The starting design was an antibody Fv set against DJ-1 homolog C (DJ1C) of Arabidopsis thaliana. All structures and binding outcomes here were computed, and none came from an assay.

Target: KKVLVPIGYGTEEIEAVVLVDVLRRAGADVTVASVEQKLEVEGSSGTRLLADVLISKCADQVYDLVALPGGMPGAVRLRDCEILEKIMKRQAEDKRLYGAISMAPAITLLPWGLLTRKRTTGHPAFFGKLPTFWAVKTNIQISGELTTSRGPGTSFQFALSLAEQLF

Starting design: VH: EVQLVQSGAEVKKPGASVKVSCKASGYTFTDYYIHWVRQAPGQGLEWIGGINPDTGYTVYRRKFQGRVTMTADTSTSTVYMELSSLRSEDTAVYYCARDYDEGMDVWGQGTLVTVSS VL: DVQVTQSPSSLSASVGDRVTITCRSSQSLVDSTGDTYLSWYLHKPGKAPQLLIYEVSNRFSGVPDRFSGSGSGTDFTLTISSLQPEDFATYYCMQYIQFPYTFGQGTKVEIK

A model of the two together, with the target as the first chain:
């Protein structure tokens, strides 16, 4: 099972690292991809993260799961990456799994139009930015192929839910 | 089995209010959205609005904004729709319907509201 | 707001006839994931509406296979391949891509 975890400047370190660690321990082939111009990116709390590849190397790959960490400005960096946007739209169109935690549902997925009629949760500070009728306050929310979660405190639950759906 | 059971018929005078209940059973109440749809005599179906029972958040069709209030009581698995400042044009059968992935798949039996002077 | 328009507004038919009802939307009902949000309902006087078809062509559980839906983008069709006595009813399309949800005007199918 192939998994993509993109990261950028200001990515939330707990959310990213927990995703990668849990999914790799579950047996997934996880690729960490930088959406920046270099492999080393600084997370939202100042931790330096080293990606496996640049996102340009992922453009033509097929993933069983693409999972987005949050963080500010991390979620914005992901949103503004055209290659990642194309990967995610193809993921959704092909009915393959995708996930977003914390700020990523509201900041990254919503502008891409990927939340139409989707029952979603997200970071409490950005809950009002989600499509308000559809948004819910659960810790983990599955809506079709999309899984969303609230933040660093739910990172393990989020990653475990994705691992369960993969295997 | 999944059911939505509505309160009984009402007769009201113009200017009054009506509150219709919709009790859900057979499924997890907060997992589905509830919408209200009406049909006036000789007319088609008209969506009024909906409620997310998990958060209490509502959306209303513009023509009803300011006159309609939808609420949910999770302890009784019941949604209410209250329509105020009633007029004769509000005479209709009012339905609640459950919504999620497959559109409005389960409907209540309907509640006739008659507004006459 | 998204408007949907049905045609015809009424028709008379006999048991066994093939019936076709069309629905046209004022804008595309396709989202960025490729899903299309058009449904069809059957409604008889004194009864609640019944879901027939969701997402253009998916038959809801328990709906007979004589009912089929098709279409794309803005133009949609409900077909009843061989009309049965219980099919005399009013049929509605509904768009549910965005609020407010809107129904077509209805198509009344009457016995000839």
């Amino acid at each position: 099972k192939k998994v993509l975890v993109p990261i950028g400047y200001g990515t939330e370190e707990i959310e990213a690292v927990v995703l990668v660690d849990v999914l790799r321990r579950a047996g997934a082939d996880v690729t960490v991809a930088s959406v920046e111009q270099k492999l080393e990116v600084e997370g939202s709390s100042g931790t330096r993260l080293l990606a496996d590849v640049l996102i340009s190397k992922c453009a033509d790959q097929v993933y069983d799961l693409v999972a987005l960490p949050g963080g500010m400005p991390g979620a914005v960096r992901l949103r503004d990456c055209e290659i990642l946007e194309k990967i995610m739209k193809r993921q959704a169109e092909d009915k393959r799994l995708y996930g977003a935690i914390s700020m990523a549902p509201a900041i990254t997925l919503l502008p891409w139009g990927l939340l139409t009629r989707k029952r979603t949760t997200g970071h409490p500070a950005f809950f009002g930015k989600l499509p308000t009728f559809w948004a819910v306050k659960t810790n983990i929310q599955i809506s079709g192929e999309l899984t969303t979660s609230r933040g660093p405190g739910t990172s393990f639950q989020f990653a475990l839910s994705l691992a369960e759906q993969l295997f | 089995e999944v059911q939505l059971v509505q309160s009984g018929a009402e007769v009201k005078k113009p200017g009054a209010s009506v509150k219709v209940s919709c009790k859900a059973s057979g499924y997890t109440f907060t997992d589905y959205y509830i919408h209200w749809v009406r049909q006036a005599p000789g007319q088609g179906l008209e969506w009024i609005g909906g409620i997310n029972p998990d958060t209490g958040y509502t959306v209303y069709r513009r023509k009803f904004q300011g006159r309609v209030t939808m609420t949910a009581d999770t302890s009784t698995s019941t949604v209410y729709m209250e329509l105020s400042s009633l007029r004769s044009e509000d005479t209709a059968v009012y339905y609640c319907a459950r919504d999620y992935d497959e559109g409005m798949d389960v409907w209540g039996q309907g509640t006739l509201v008659t507004v006459s002077s | 707001d998204v408007q949907v328009t049905q045609s015809p507004s009424s028709l008379s038919a006999s048991v066994g006839d093939r019936v076709t009802i069309t629905c046209r939307s004022s804008q595309s009902l396709v989202d960025s994931t490729g899903d299309t949000y058009l449904s069809w309902y059957l409604h008889k006087p004194g009864k609640a509406p019944q879901l027939l078809i969701y997402e253009v062509s998916n038959r809801f559980s328990g709906v007979p296979d004589r009912f089929s839906g098709s279409g794309s983008g803005t133009d949609f069709t409900l077909t009843i391949s061989s009309l049965q006595p219980e099919d005399f009813a009013t049929y509605y399309c509904m768009q549910y891509i965005q609020f407010p949800y809107t129904f077509g005007q209805g198509t009344k199918v009457e016995i000839k």

Numbering is sequential along each chain; binder residues carry VH or VL, and all others belong to the target.

The Fv gathered VH Y33, VH H35, VH Y57, VH V59 and VL F99 around the target's aromatic F133–W134 patch, while CDR-H2 hydrogen-bonded to the nearby backbone. R117 formed a salt bridge with VH D99, and R119 met CDR-H1. CDR-L1 lay along W112, G113 and T116, with VL D35 pairing with K95.

## Variant 1: Tyrosines beside F133

When VH H35->Y, VH V59->Y and VL S32->N were modeled, the complex was essentially unaffected, and the starting design stayed. Both tyrosines rested on F133, as their predecessors had. In CDR-L1, the asparagine kept the hydrogen bond to the W112 backbone, lost the one to G113 and reached K89. Gains and losses elsewhere seem to have balanced too.

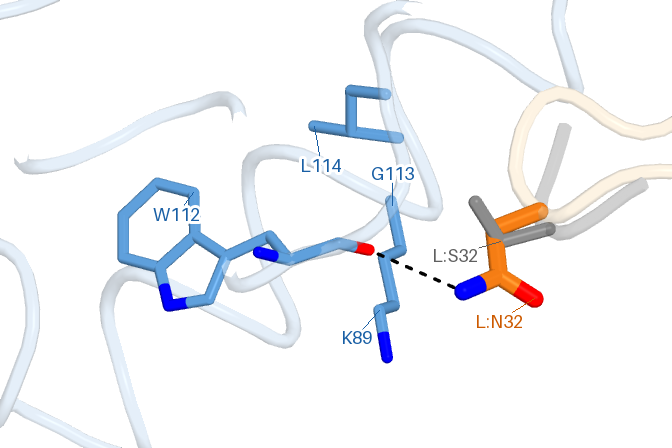
VL S32->N near target K89, W112 and G113, with the old side chain gray, the new one orange and target residues blue. In every panel, a dashed line is a polar contact in that particular model; a bond that most other predictions lack is treated as absent in the text.

## Variant 2: CDR-H3 and CDR-L1

The variant with VH Y100->W, VL D35->M and VL Y37->T behaved in prediction as a severely compromised binder and was dropped. The tryptophan lost the tyrosine's hold on R117 and R119. Methionine touched K95 but could not pair with its charge, and threonine kept R117 while losing T116. The lost polar bonds probably mattered, though no single swap could be blamed.

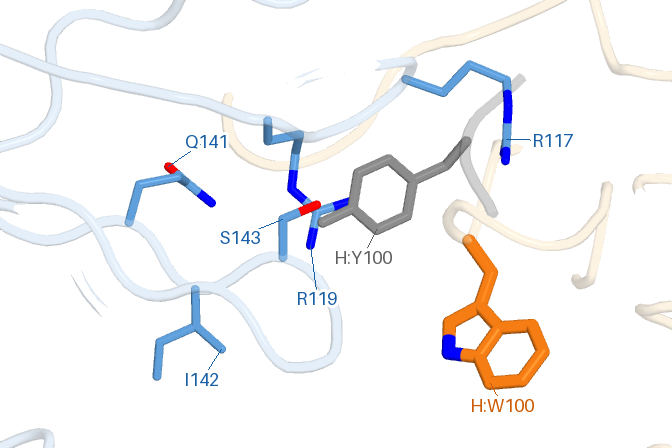
VH Y100->W with target R117, R119 and S143.

## Variant 3: CDR-H2 and the base of CDR-H3

After VH Y57->N, VH M104->F and VH V106->Y, the binder showed a slight loss in predicted affinity, so the start stood. The asparagine traded packing against F133 for a hydrogen bond to the T132 backbone. Neither CDR-H3 position engaged the target steadily, before or after. Elsewhere, the salt bridge from VH D31 to R119 disappeared.

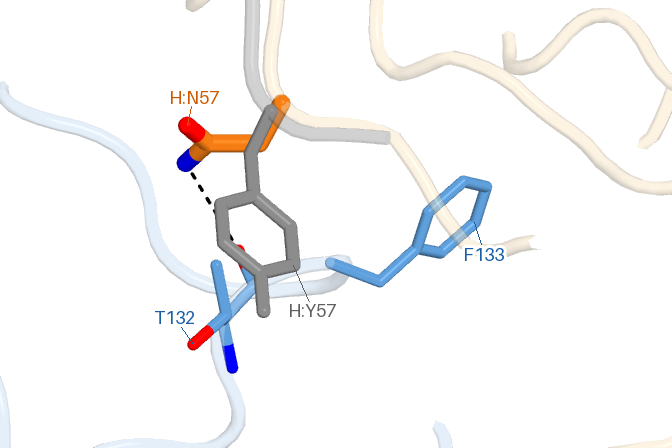
VH Y57->N beside target T132 and F133.

## Variant 4: VH positions 57 and 101

The computed effect of VH Y57->N with VH D101->T was neutral, and the pair was not kept. This time the asparagine only leaned on T132, and the CDR-H3 threonine gave up the aspartate's glancing contact with R117. Neither the ring nor the charge appeared essential.

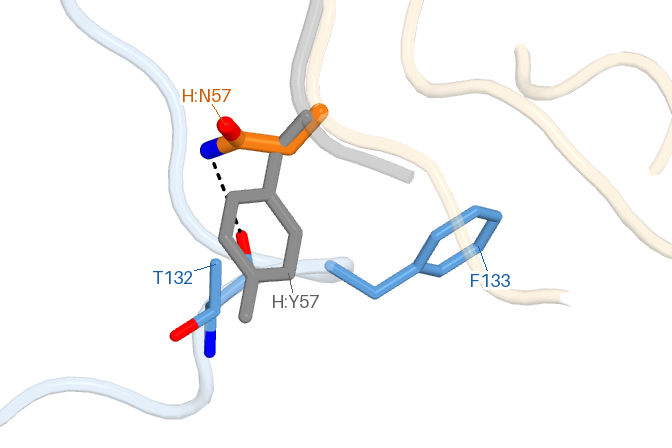
VH Y57->N with target T132 and F133.

## Variant 5: Adding a CDR-L1 serine

Binding after VH Y57->N, VH D101->T and VL T33->S was predicted to be slightly stronger, making this the best design so far. The asparagine hydrogen-bonded to the T132 backbone, and VH T101 grazed R117. Only the serine separated this from variant 4, yet it sat against A92 just as threonine had, so its own contacts did not explain the gain.

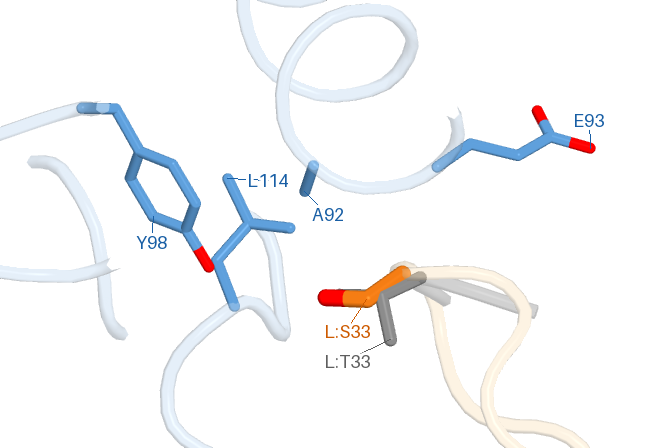
VL T33->S near target A92, E93 and L114.

## Variant 6: Aromatics at the CDR-H3 base

VH M104->F, VH V106->Y and the reversal VL S33->T were predicted to leave the Fv about as able to bind, so variant 5 remained the best design so far. The aromatics again made no lasting target contact. Threonine, with its extra methyl, reached L114 as well as A92, to no evident net benefit.

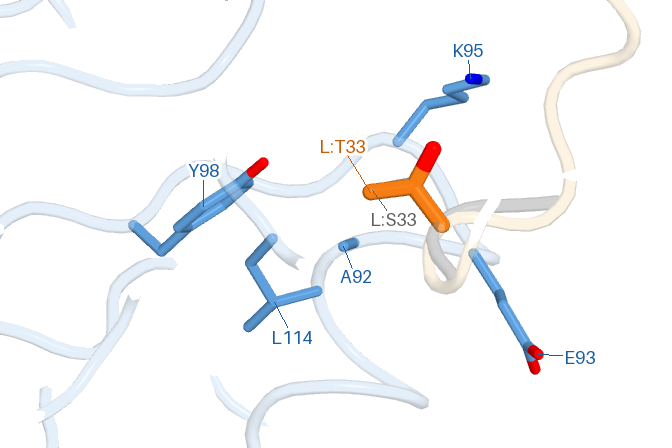
VL S33->T near target A92, K95 and L114.

## Variant 7: Position 31 in both chains

When VH D31->K and VL D31->H were modeled, the complex was greatly destabilized, and both were discarded. VH D31 had hydrogen-bonded to R119 through its backbone, and VL D31 had lain against T116. The new Fv could not be placed reliably, leaving no contacts to interpret. Repulsion between lysine and R119 was plausible, but the histidine may also have contributed.

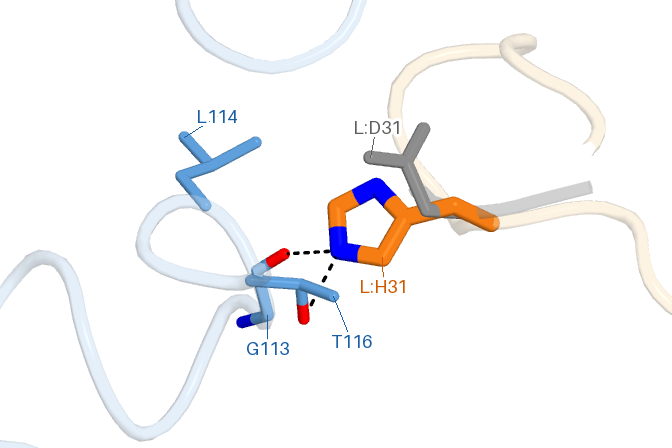
VL D31->H with target G113, L114 and T116.

## Variant 8: The VL loops

The variant with VL S33->V, VL F99->M and VL Y101->D behaved computationally much like the best design so far and was not adopted. Valine added contact with K89. In CDR-L3, methionine still covered F133 and W134, and aspartate turned a hydrogen bond with R117 into a salt bridge. Losses elsewhere, including the VH Y100 backbone bond to R117, may have offset this.

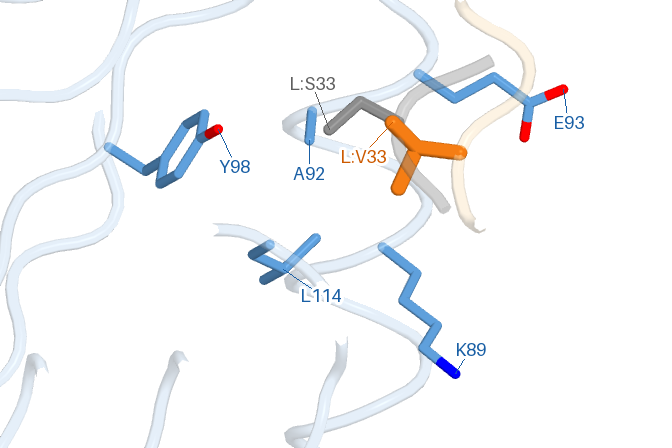
VL S33->V near target K89, A92 and L114.

## Variant 9: An aspartate in CDR-H1

After VH T30->D, VH M104->F, VH V106->Y and VL S33->T, the binder showed a slight gain in predicted affinity, and all four were carried forward. Variant 6 had lacked only the aspartate, which pointed to that swap. VH position 30 kept the same backbone bond to R119, so the benefit may have come from extra negative charge near the arginine. VL T33 again reached L114.

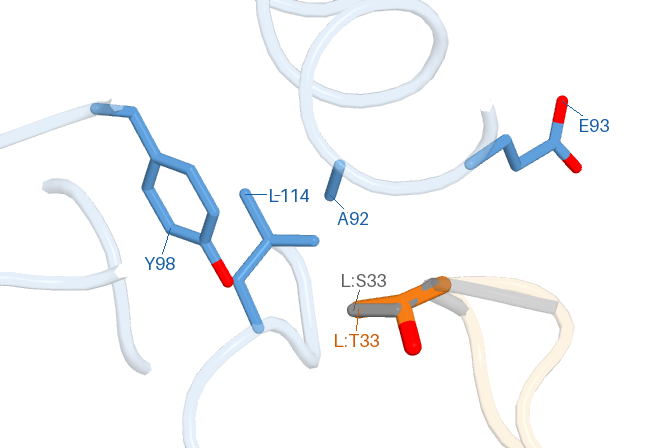
VL S33->T with target A92, Y98 and L114.

## Variant 10: CDR-H1 and CDR-L2

The predicted effect of VH H35->L with VL E55->W was negative, and neither was kept. Leucine met F133 as histidine had, while tryptophan merely brushed K95 from a position previously without steady contact. The contacts did not explain the loss; removing an acid near this basic surface, or disturbing the Fv's own packing, might have caused it.

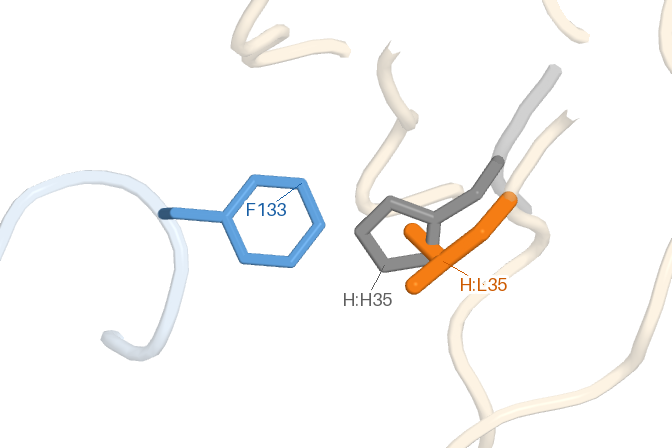
VH H35->L beside target F133.

## Variant 11: Proline in CDR-H3

Binding after VH T101->P was computed to be stronger, and this became the best design so far. Threonine had only skimmed R117, whereas the proline's backbone took over the hydrogen bond to it from VH Y100, which now bonded to S143. Proline restricts the backbone and may have held the loop in a shape suited to both partners.

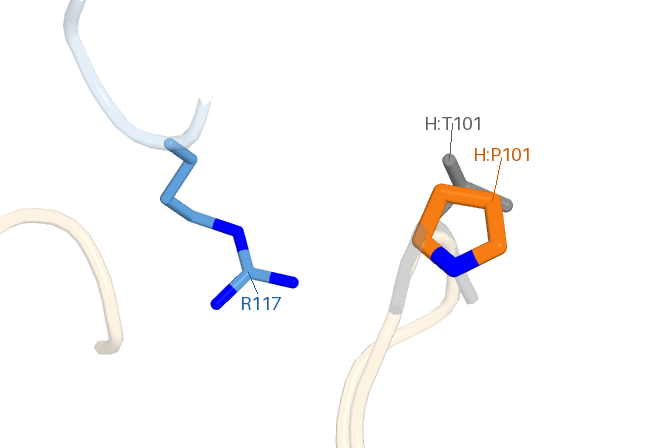
VH T101->P beside target R117.

## Variant 12: Tryptophan in CDR-L3

VH D30->T, VH P101->T and VL F99->W were predicted to leave the Fv less able to bind, and were set aside. Tryptophan covered F133 and W134 like phenylalanine, and VH T30 retained the backbone bond to R119. The bond to R117 shifted from VH position 101 back to VH Y100. Undoing two favorable swaps could account for the decline without implicating tryptophan.

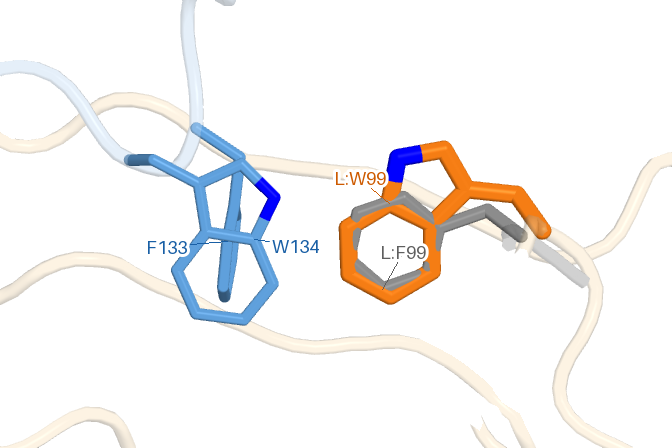
VL F99->W beside target F133 and W134.

## Variant 13: Two conservative swaps

When VH V59->I and VL S32->N were modeled, the complex was about as stable, and neither was retained. Isoleucine kept valine's contact with F133. Asparagine preserved the W112 backbone bond and added K89, as in variant 1. Both sites seemed to tolerate extra bulk without rewarding it.

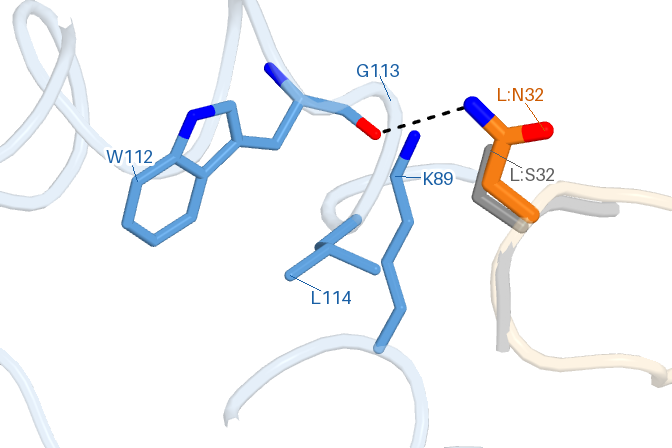
VL S32->N with target K89, W112 and G113.

## Variant 14: Tyrosine in CDR-H3

The variant with VH D30->T and VH P101->Y behaved as a poorer binder in prediction and was dropped. VH T30 still held R119 through its backbone. Tyrosine hydrogen-bonded to S143 and the G144 backbone, while VH Y100 switched its bond from S143 back to R117. The new contacts apparently did not repay losing proline and aspartate together.

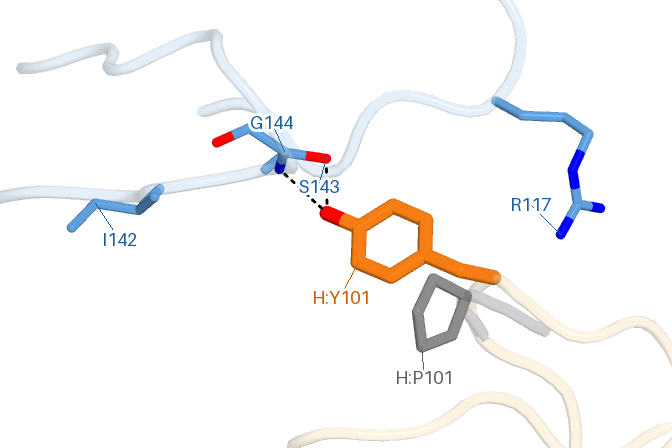
VH P101->Y with target R117, S143 and G144.

## The final design and what the target wants

Variant 11 was the best overall, predicted to bind far better than the start, with a confidently modeled interface. It carried VH T30->D, VH Y57->N, VH D101->P, VH M104->F and VH V106->Y, with VL back at its original sequence.

Final design: VH: EVQLVQSGAEVKKPGASVKVSCKASGYTFDDYYIHWVRQAPGQGLEWIGGINPDTGNTVYRRKFQGRVTMTADTSTSTVYMELSSLRSEDTAVYYCARDYPEGFDYWGQGTLVTVSS VL: DVQVTQSPSSLSASVGDRVTITCRSSQSLVDSTGDTYLSWYLHKPGKAPQLLIYEVSNRFSGVPDRFSGSGSGTDFTLTISSLQPEDFATYYCMQYIQFPYTFGQGTKVEIK

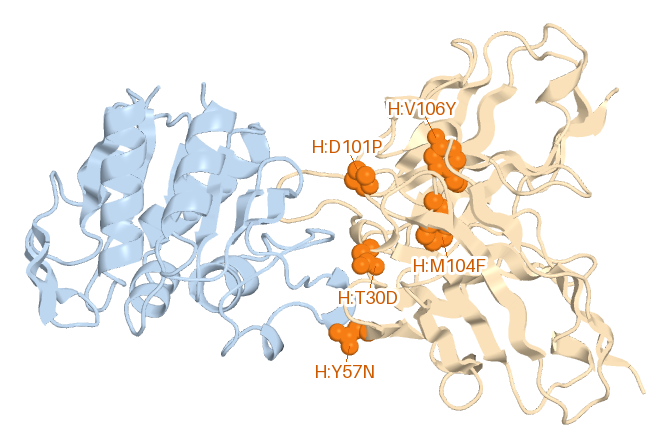
The final complex, with the target pale blue, the binder pale orange and side chains that differ from the start as orange spheres.

The predictions favored acids facing the target's basic residues: VH D30 and VH D31 near R119, VH D99 at R117 and VL D35 at K95. Around F133 and W134, the favored design kept ring or nonpolar side chains at VH Y33, VH H35, VH V59 and VL F99. Small polar residues at VH N52, VH D54, VH N57 and VL S32 bonded to the target's backbone. The clearest single preference was proline at VH position 101, beside VH Y100.

The predictions argued against replacing both position 31 aspartates with more basic residues, changing VH Y100, VL D35 and VL Y37 together, or making VH H35 and VL E55 hydrophobic, though each warning rested on combined swaps. Extra bulk or contact alone did not reliably improve predicted binding.